Designing a nanobody against a Brassica NYN domain

A phenylalanine sits on a helix of this NYN domain-containing protein from Brassica, among valines and about a turn from a glutamate. That mostly greasy surface was the site for the nanobody followed here. All structures and outcomes below were computed, and none was measured in the lab.

Target: MDPIGISRTLKDLGSKKSVTSVCVMLDTDDIPIPEPNEIQEKVRIHLRQEGYHGMVSTKAFYSDKNQFSDKQAEEYCNYGMKPILLRGDRGSRIRMMLVDMVFWVEARSNEPVYVLVISKDENLEKDAMFSTVRQLLGEHRDFHLTVAQPDTILGFPS

Starting nanobody: QVKLEESGGGSVQTGGSLRLTCAASGRTSSSFIMGWFRQAPGKEREFVSGILSTGEVLGYADSVKGRFTISRDNAKNTVDLQMNSLKPEDTAIYYCAAVALGRKDSGGRGGSYWGQGTQVTVSS

Modelled complex:
């Protein structure tokens, strides 16, 4: 029996089981705006498959180039999801998502938290500020973040 | 408990300069992000600039790039916003904000904090 292998497995399970709050950040750049019932259903399935537990908060970030209609924004709110308009160039919008994320994370004190970022932007994780904030949060608290493609979570046809 | 106190607001003519300062007190050794937001009359509050505890600038709003400079002094736990080439569109209440990190394994509390705001008015 490999005690190192067992230890890593227990660490992974313990980390997921200790999560008390989950934030889902949907970046709608370059994707069709999803129906909120589909988001709720498919995100919950994904989170259960990954063993994440806790209250789920969902935020949908959009821009001038992919605006929500008033009806779409109302439907999101009716499902308890928060549509958030971000202005400026892509770099500025990434920074605002990071600011929003950090405020959400720190409102939960010392509790373990998980952030799932759903984004088509293949360069998001390479962004220097994104990487720096992710690293610093992980160094200072029990924080786990993954970035997933919309196709993986929501199943958009190609 | 983190308390934020803004100073340096006031009235200036177009083209003028102001320097805002925000001093954090309390459990300030763990301030991860400090920064500035502003709210013009009848508009939503917007991000102006932020800076990490590492001294790395988080960013600037497009409308202020090249004119505003953020800096921080971790020893004094202050953040400054140097505002040059001011325009009437910069007229707003400027709010200091800070995010203090919780500590792993110690039960220390994090949180987000806001100042009460300082008025900046830029006349023609």
């Amino acid at each position: 029996m490999d005690p190192i292998g067992i230890s890593r497995t227990l660490k992974d399970l313990g980390s997921k089981k200790s999560v008390t709050s989950v934030c889902v950040m949907l970046d709608t750049d370059d994707i069709p705006i999803p129906e909120p019932n589909e988001i709720q259903e498919k995100v919950r399935i994904h989170l259960r498959q990954e063993g994440y537990h806790g209250m789920v908060s969902t935020k949908a970030f959009y821009s001038d180039k992919n605006q929500f209609s008033d009806k779409q924004a109302e439907e999101y709110c009716n499902y308890g999801m928060k549509p958030i308009l971000l202005r400026g160039d892509r770099g500025s919008r990434i920074r605002m998502m990071l600011v929003d994320m950090v405020f959400w994370v720190e409102a939960r004190s010392n509790e373990p938290v998980y952030v799932l970022v759903i984004s088509k932007d293949e360069n998001l994780e390479k962004d220097a500020m994104f990487s720096t904030v992710r690293q610093l949060l992980g160094e200072h608290r029990d924080f786990h973040l993954t970035v997933a493609q919309p196709d993986t979570i929501l199943g958009f046809p190609s | 408990q983190v308390k934020l106190e803004e100073s340096g607001g006031g009235s200036v003519q177009t083209g003028g300069s102001l320097r805002l300062t925000c001093a954090a007190s309390g459990r300030t050794s763990s301030s991860f992000i400090m920064g500035w937001f502003r709210q013009a009359p009848g508009k939503e509050r917007e991000f102006v600039s932020g800076i990490l505890s590492t001294g790395e600038v988080l960013g600037y709003a497009d409308s202020v790039k090249g004119r505003f400079t953020i800096s921080r002094d971790n020893a004094k736990n202050t953040v400054d916003l140097q505002m040059n080439s001011l325009k009437p569109e910069d007229t707003a209440i400027y709010y200091c904000a800070a995010v203090a990190l919780g500590r792993k394994d110690s039960g220390g509390r994090g949180g987000s904090y806001w100042g009460q705001g300082t008025q900046v008015t830029v006349s023609s």

Numbering runs sequentially along each chain, with no antibody scheme. Each variant was built on, and compared with, the best design so far, called the baseline. Mutations are always in the nanobody.

Ile33Phe changed a CDR1 residue that rested on the target's Val102. The variant ranked far better and became the baseline. The new ring met the target's Phe103, and the nanobody's Ser112 gained backbone and side-chain hydrogen bonds to target Glu106. Aromatic packing may have settled the nanobody where those bonds could form.

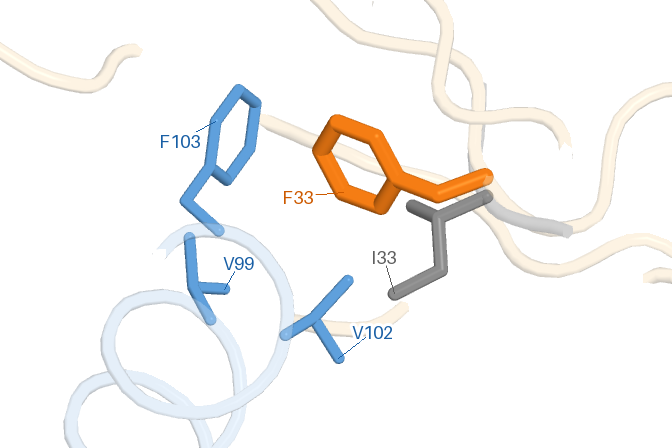
Ile33Phe near target Val99, Val102 and Phe103, with the old side chain gray, the new one orange and the target blue. Only one of the repeated predictions is pictured each time, with dashes for its possible hydrogen bonds; the description keeps to bonds found in a majority of the models.

Ser112Tyr replaced that CDR3 serine and its hydroxyl beside Glu106. It brought a large predicted loss, with no reliable binding pose. Tyrosine was probably too bulky for the spot.

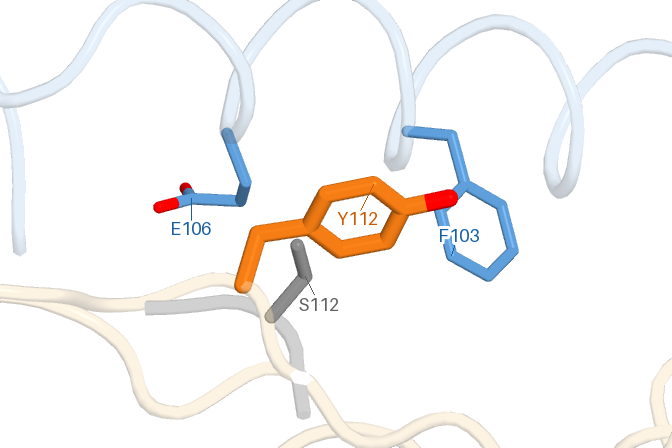
Ser112Tyr beside target Phe103 and Glu106.

Phe33Leu put a branched side chain in place of the ring on target Phe103. It was predicted to weaken binding. Leucine still touched Phe103, but Ser112 lost its bonds to Glu106, suggesting that the ring's shape mattered beyond mere greasiness.

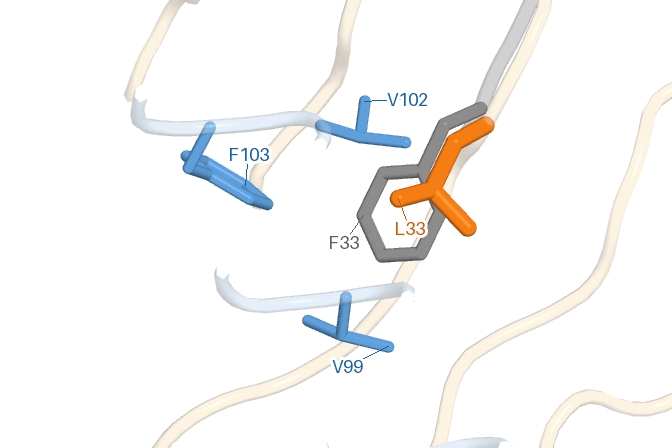
Phe33Leu near target Val99, Val102 and Phe103.

Gly111Ala added a methyl group to a CDR3 residue whose backbone bonded to target Glu106. The ranking hardly moved, and glycine stayed. Alanine only grazed Glu106, so that bond seemed dispensable.

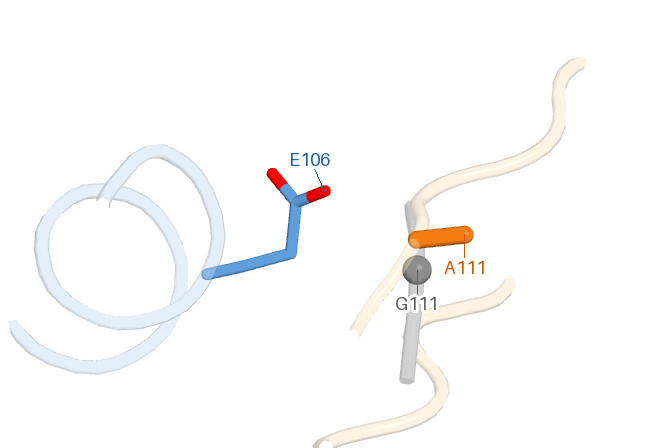
Gly111Ala beside target Glu106.

Val99Phe, Gly102Leu and Ser112Tyr came together in CDR3. The valine had lain against target Val102, Phe103 and Glu106, the glycine had brushed His140, and the serine had bonded to Glu106. The variant ranked far worse and had no dependable pose. Ser112Tyr had done as much alone, so the other mutations could not be judged.

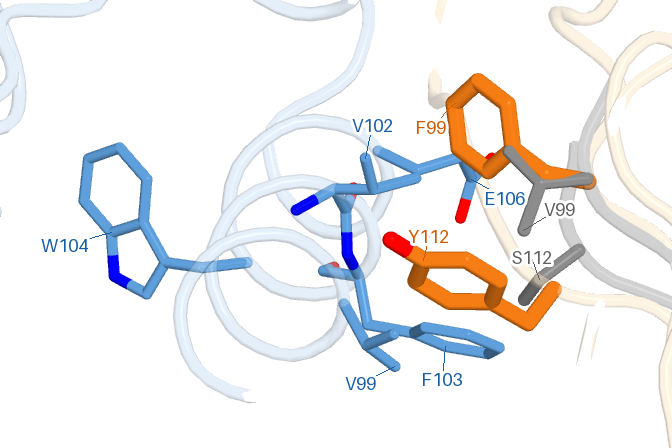
Ser112Tyr and Val99Phe laid onto the baseline's pose, near target Val102, Phe103 and Glu106.

Gly59Gln lengthened a CDR2 residue that scarcely reached target Arg95. Predicted binding was about the same, and the mutation was dropped. Glutamine leaned on the target's Ser92 and Arg95 and bonded to the Ser92 backbone, perhaps only repaying the cost of ordering a flexible side chain.

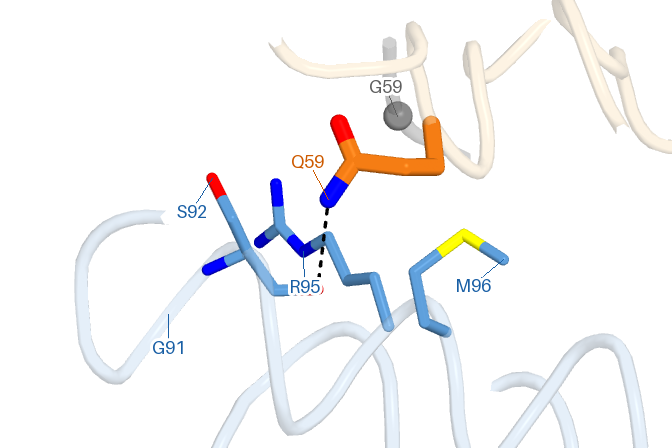
Gly59Gln near target Ser92 and Arg95.

Val99Leu slightly enlarged the nanobody residue lying against target Val102, Phe103 and Glu106. The result was a predicted loss. Leucine gave up Val102, and Ser112's bonds to Glu106 disappeared, so the compact valine probably fitted this spot more snugly.

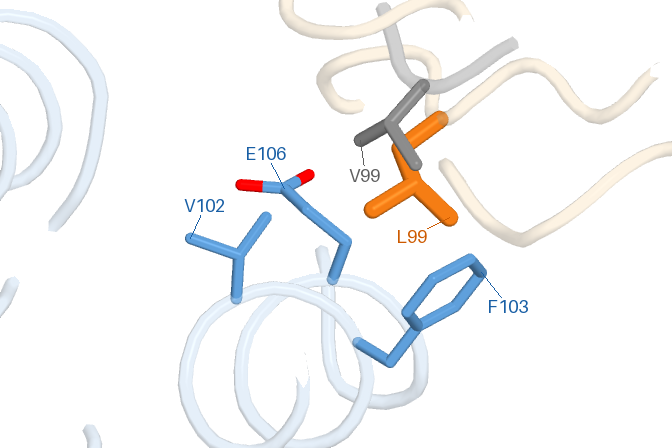
Val99Leu against target Val102, Phe103 and Glu106.

Phe32Val removed a CDR1 ring that touched the target's Val102, Leu136 and Leu137. It was predicted to strengthen binding and joined Phe33 in the baseline. Valine contacted target His140 instead, while the nanobody's Leu52 reached Leu136. The smaller residue may have let the loops settle more comfortably.

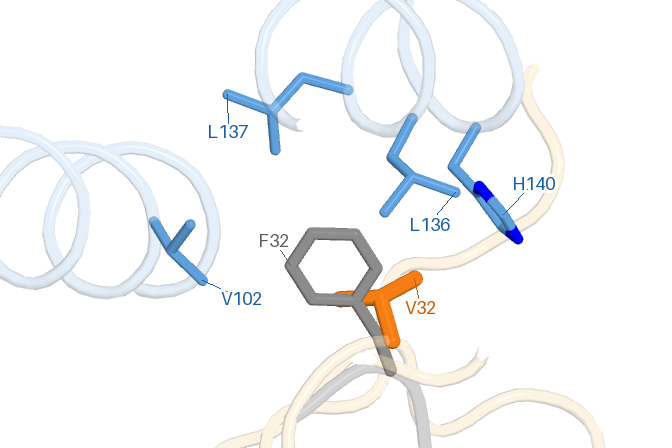
Phe32Val near target Val102, Leu136, Leu137 and His140.

Leu101Phe altered a CDR3 residue spanning target Val105, Glu106, Leu137, His140 and Arg141. It ranked about level and was not kept. The ring held all but Arg141. Elsewhere, the nanobody's Glu56 gained a hydrogen bond to target Thr132 while its Lys104 lost one to His140, possibly an even trade.

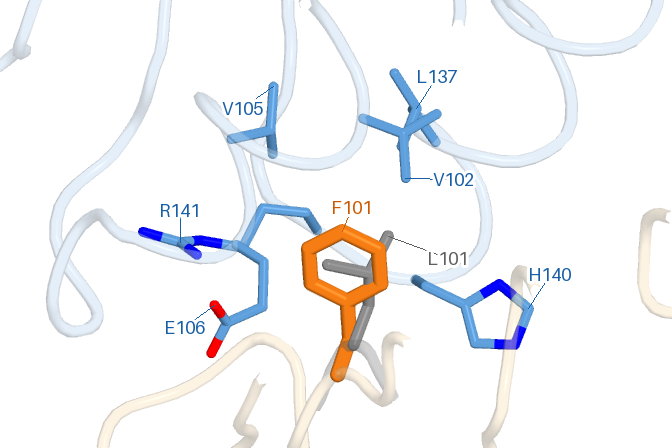
Leu101Phe among target Val105, Glu106, Leu137, His140 and Arg141.

Val57Phe in CDR2 was combined with Leu101Gly and Arg103Leu in CDR3. Val57's backbone had bonded to target Arg95, Leu101 had covered the patch just described, and Arg103 had skimmed His140. The variant ranked far worse. All three new residues made only glancing contact, and Lys104 lost its hold on target Gly138, His140 and Arg141. Stripping away the leucine side chain was a plausible cause, though no variant isolated it.

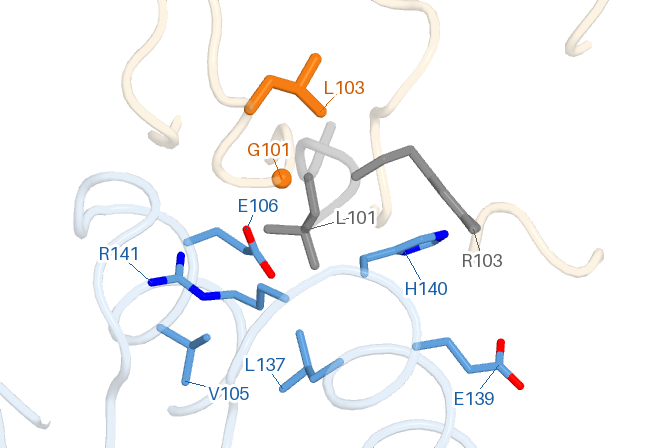
Leu101Gly and Arg103Leu near target Val105, Glu106, Leu137 and His140.

Ser112Tyr was tried again, now alongside Val32, with the serine still bonded to target Glu106. Predicted binding weakened sharply. This time a pose emerged, with tyrosine on target Phe103 and Ala107 and no bonds from it or Gly111 to Glu106. The nanobody's Val32 and Leu52 also lost their contacts, as though the ring had nudged the whole binder aside.

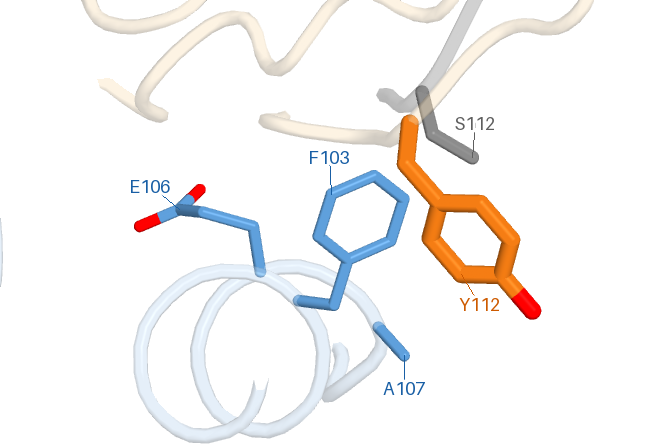
Ser112Tyr near target Phe103, Glu106 and Ala107.

Ser112His offered a smaller polar ring in place of the same Glu106 partner. It ranked worse. Histidine kept both kinds of hydrogen bond, so the contacts did not explain the loss, although crowding would fit the tyrosine results too.

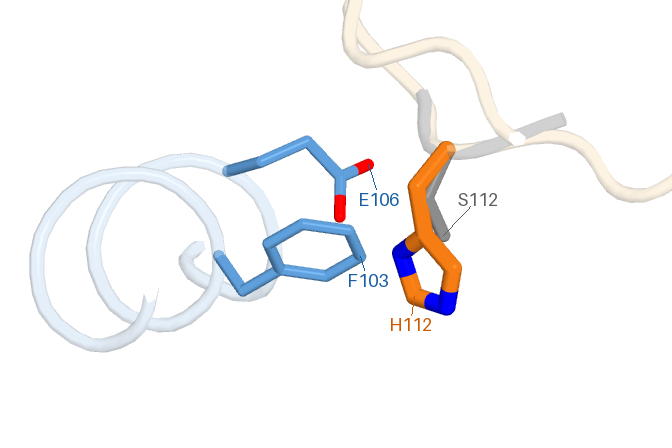
Ser112His beside target Phe103 and Glu106.

Gly108Ser changed a CDR3 residue in faint contact with target Asn110. There was essentially no predicted change, and the baseline stood. Serine remained just as peripheral.

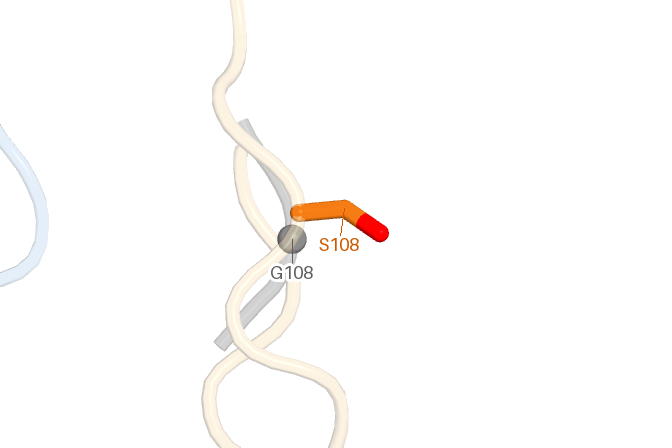
Gly108Ser, with no target residue close enough to draw.

Leu58Asp, Lys104His and Ser112Lys were made at once. Leu58, in CDR2, had nestled against target Leu98, Val99 and Met129 and bonded through its backbone to Arg95. Lys104 had held target Gly138, His140 and Arg141, and Ser112 had held Glu106. The predicted loss was large, and no trustworthy pose remained. A charge in Leu58's greasy niche could have been costly, as could bulk at 112, but the effects were inseparable.

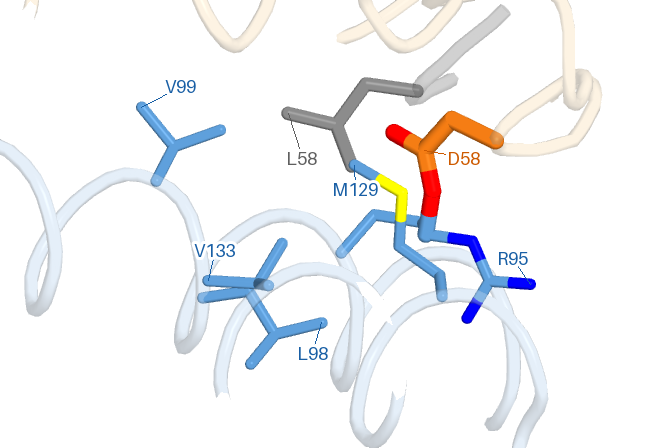
Leu58Asp near target Arg95, Leu98, Val99 and Met129.

Glu56Asp in CDR2 came with Ala100Ser and Gly102Pro in CDR3. The old residues only brushed the target: Glu56 at Met129 and Thr132, Ala100 at Glu106, and Gly102 at His140 and Arg141. The set gave a predicted gain and became the baseline. Asp56 rested on Met129, while Ser100 and Pro102 stayed marginal. Leu101 left target Leu137 and gained a backbone bond to His140, as Lys104 lost its own. Proline may have stiffened the loop, but no single mutation could be credited.

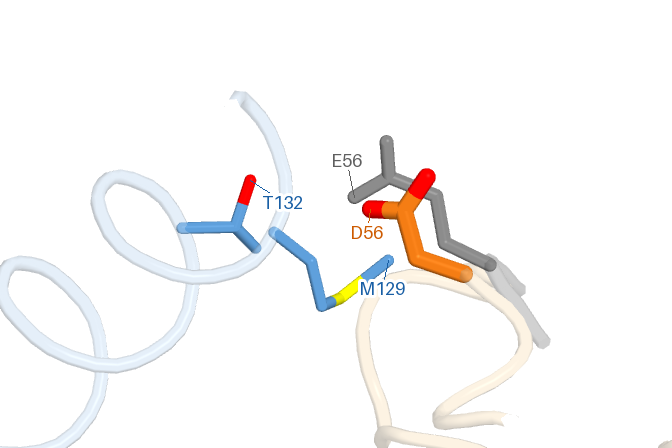
Glu56Asp near target Met129 and Thr132.

Asp105Gly trimmed a CDR3 residue with no lasting target contact. The ranking was much the same, so aspartate stayed. Glycine made no steady contact either, and Leu101's renewed touch on target Arg141 apparently added little.

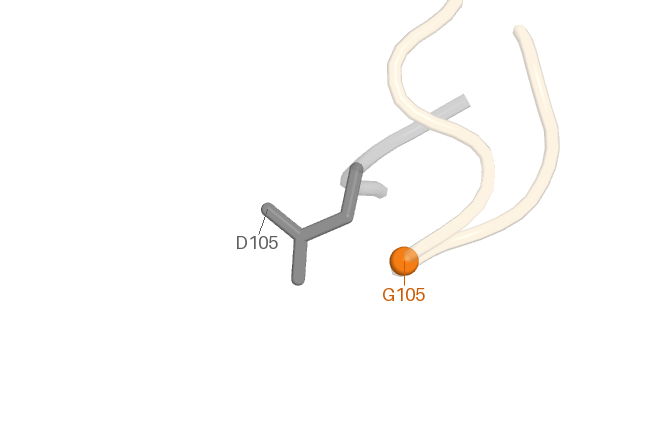
Asp105Gly, with no target residue near enough to show.

The best design overall carried Phe32Val, Ile33Phe, Glu56Asp, Ala100Ser and Gly102Pro. It ranked far better than the start, with a confidently predicted interface.

Final nanobody: QVKLEESGGGSVQTGGSLRLTCAASGRTSSSVFMGWFRQAPGKEREFVSGILSTGDVLGYADSVKGRFTISRDNAKNTVDLQMNSLKPEDTAIYYCAAVSLPRKDSGGRGGSYWGQGTQVTVSS

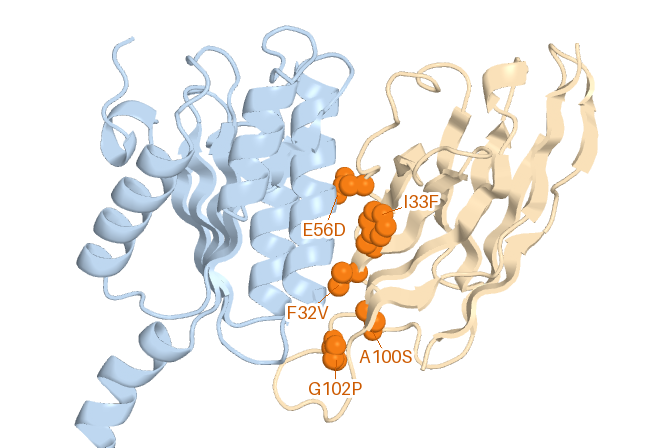
The final complex, with the target pale blue, the nanobody pale orange and side chains that differ from the start as orange spheres.

For this target, the predictions favor surrounding its Phe103 with nonpolar side chains: an aromatic ring at nanobody position 33, a compact valine at 99, and the framework's Phe37 and Trp114. Beside target Glu106, they favor a small hydrogen-bonding serine at 112. Near target Leu136 and His140, valine at 32 ranked above phenylalanine, while 101 accepted either leucine or phenylalanine.

The rest of the modelled interface relied on the nanobody's Phe47 and Leu58 covering target Val99, and on its Lys65 forming a salt bridge with target Asp89, though none of these was tested alone. The substitutions tried at 59, 105, 108 and 111 made little difference. The predictions argue against rings at 112 and leucine at 33 or 99 and, less certainly, against a charge at 58 or a glycine at 101.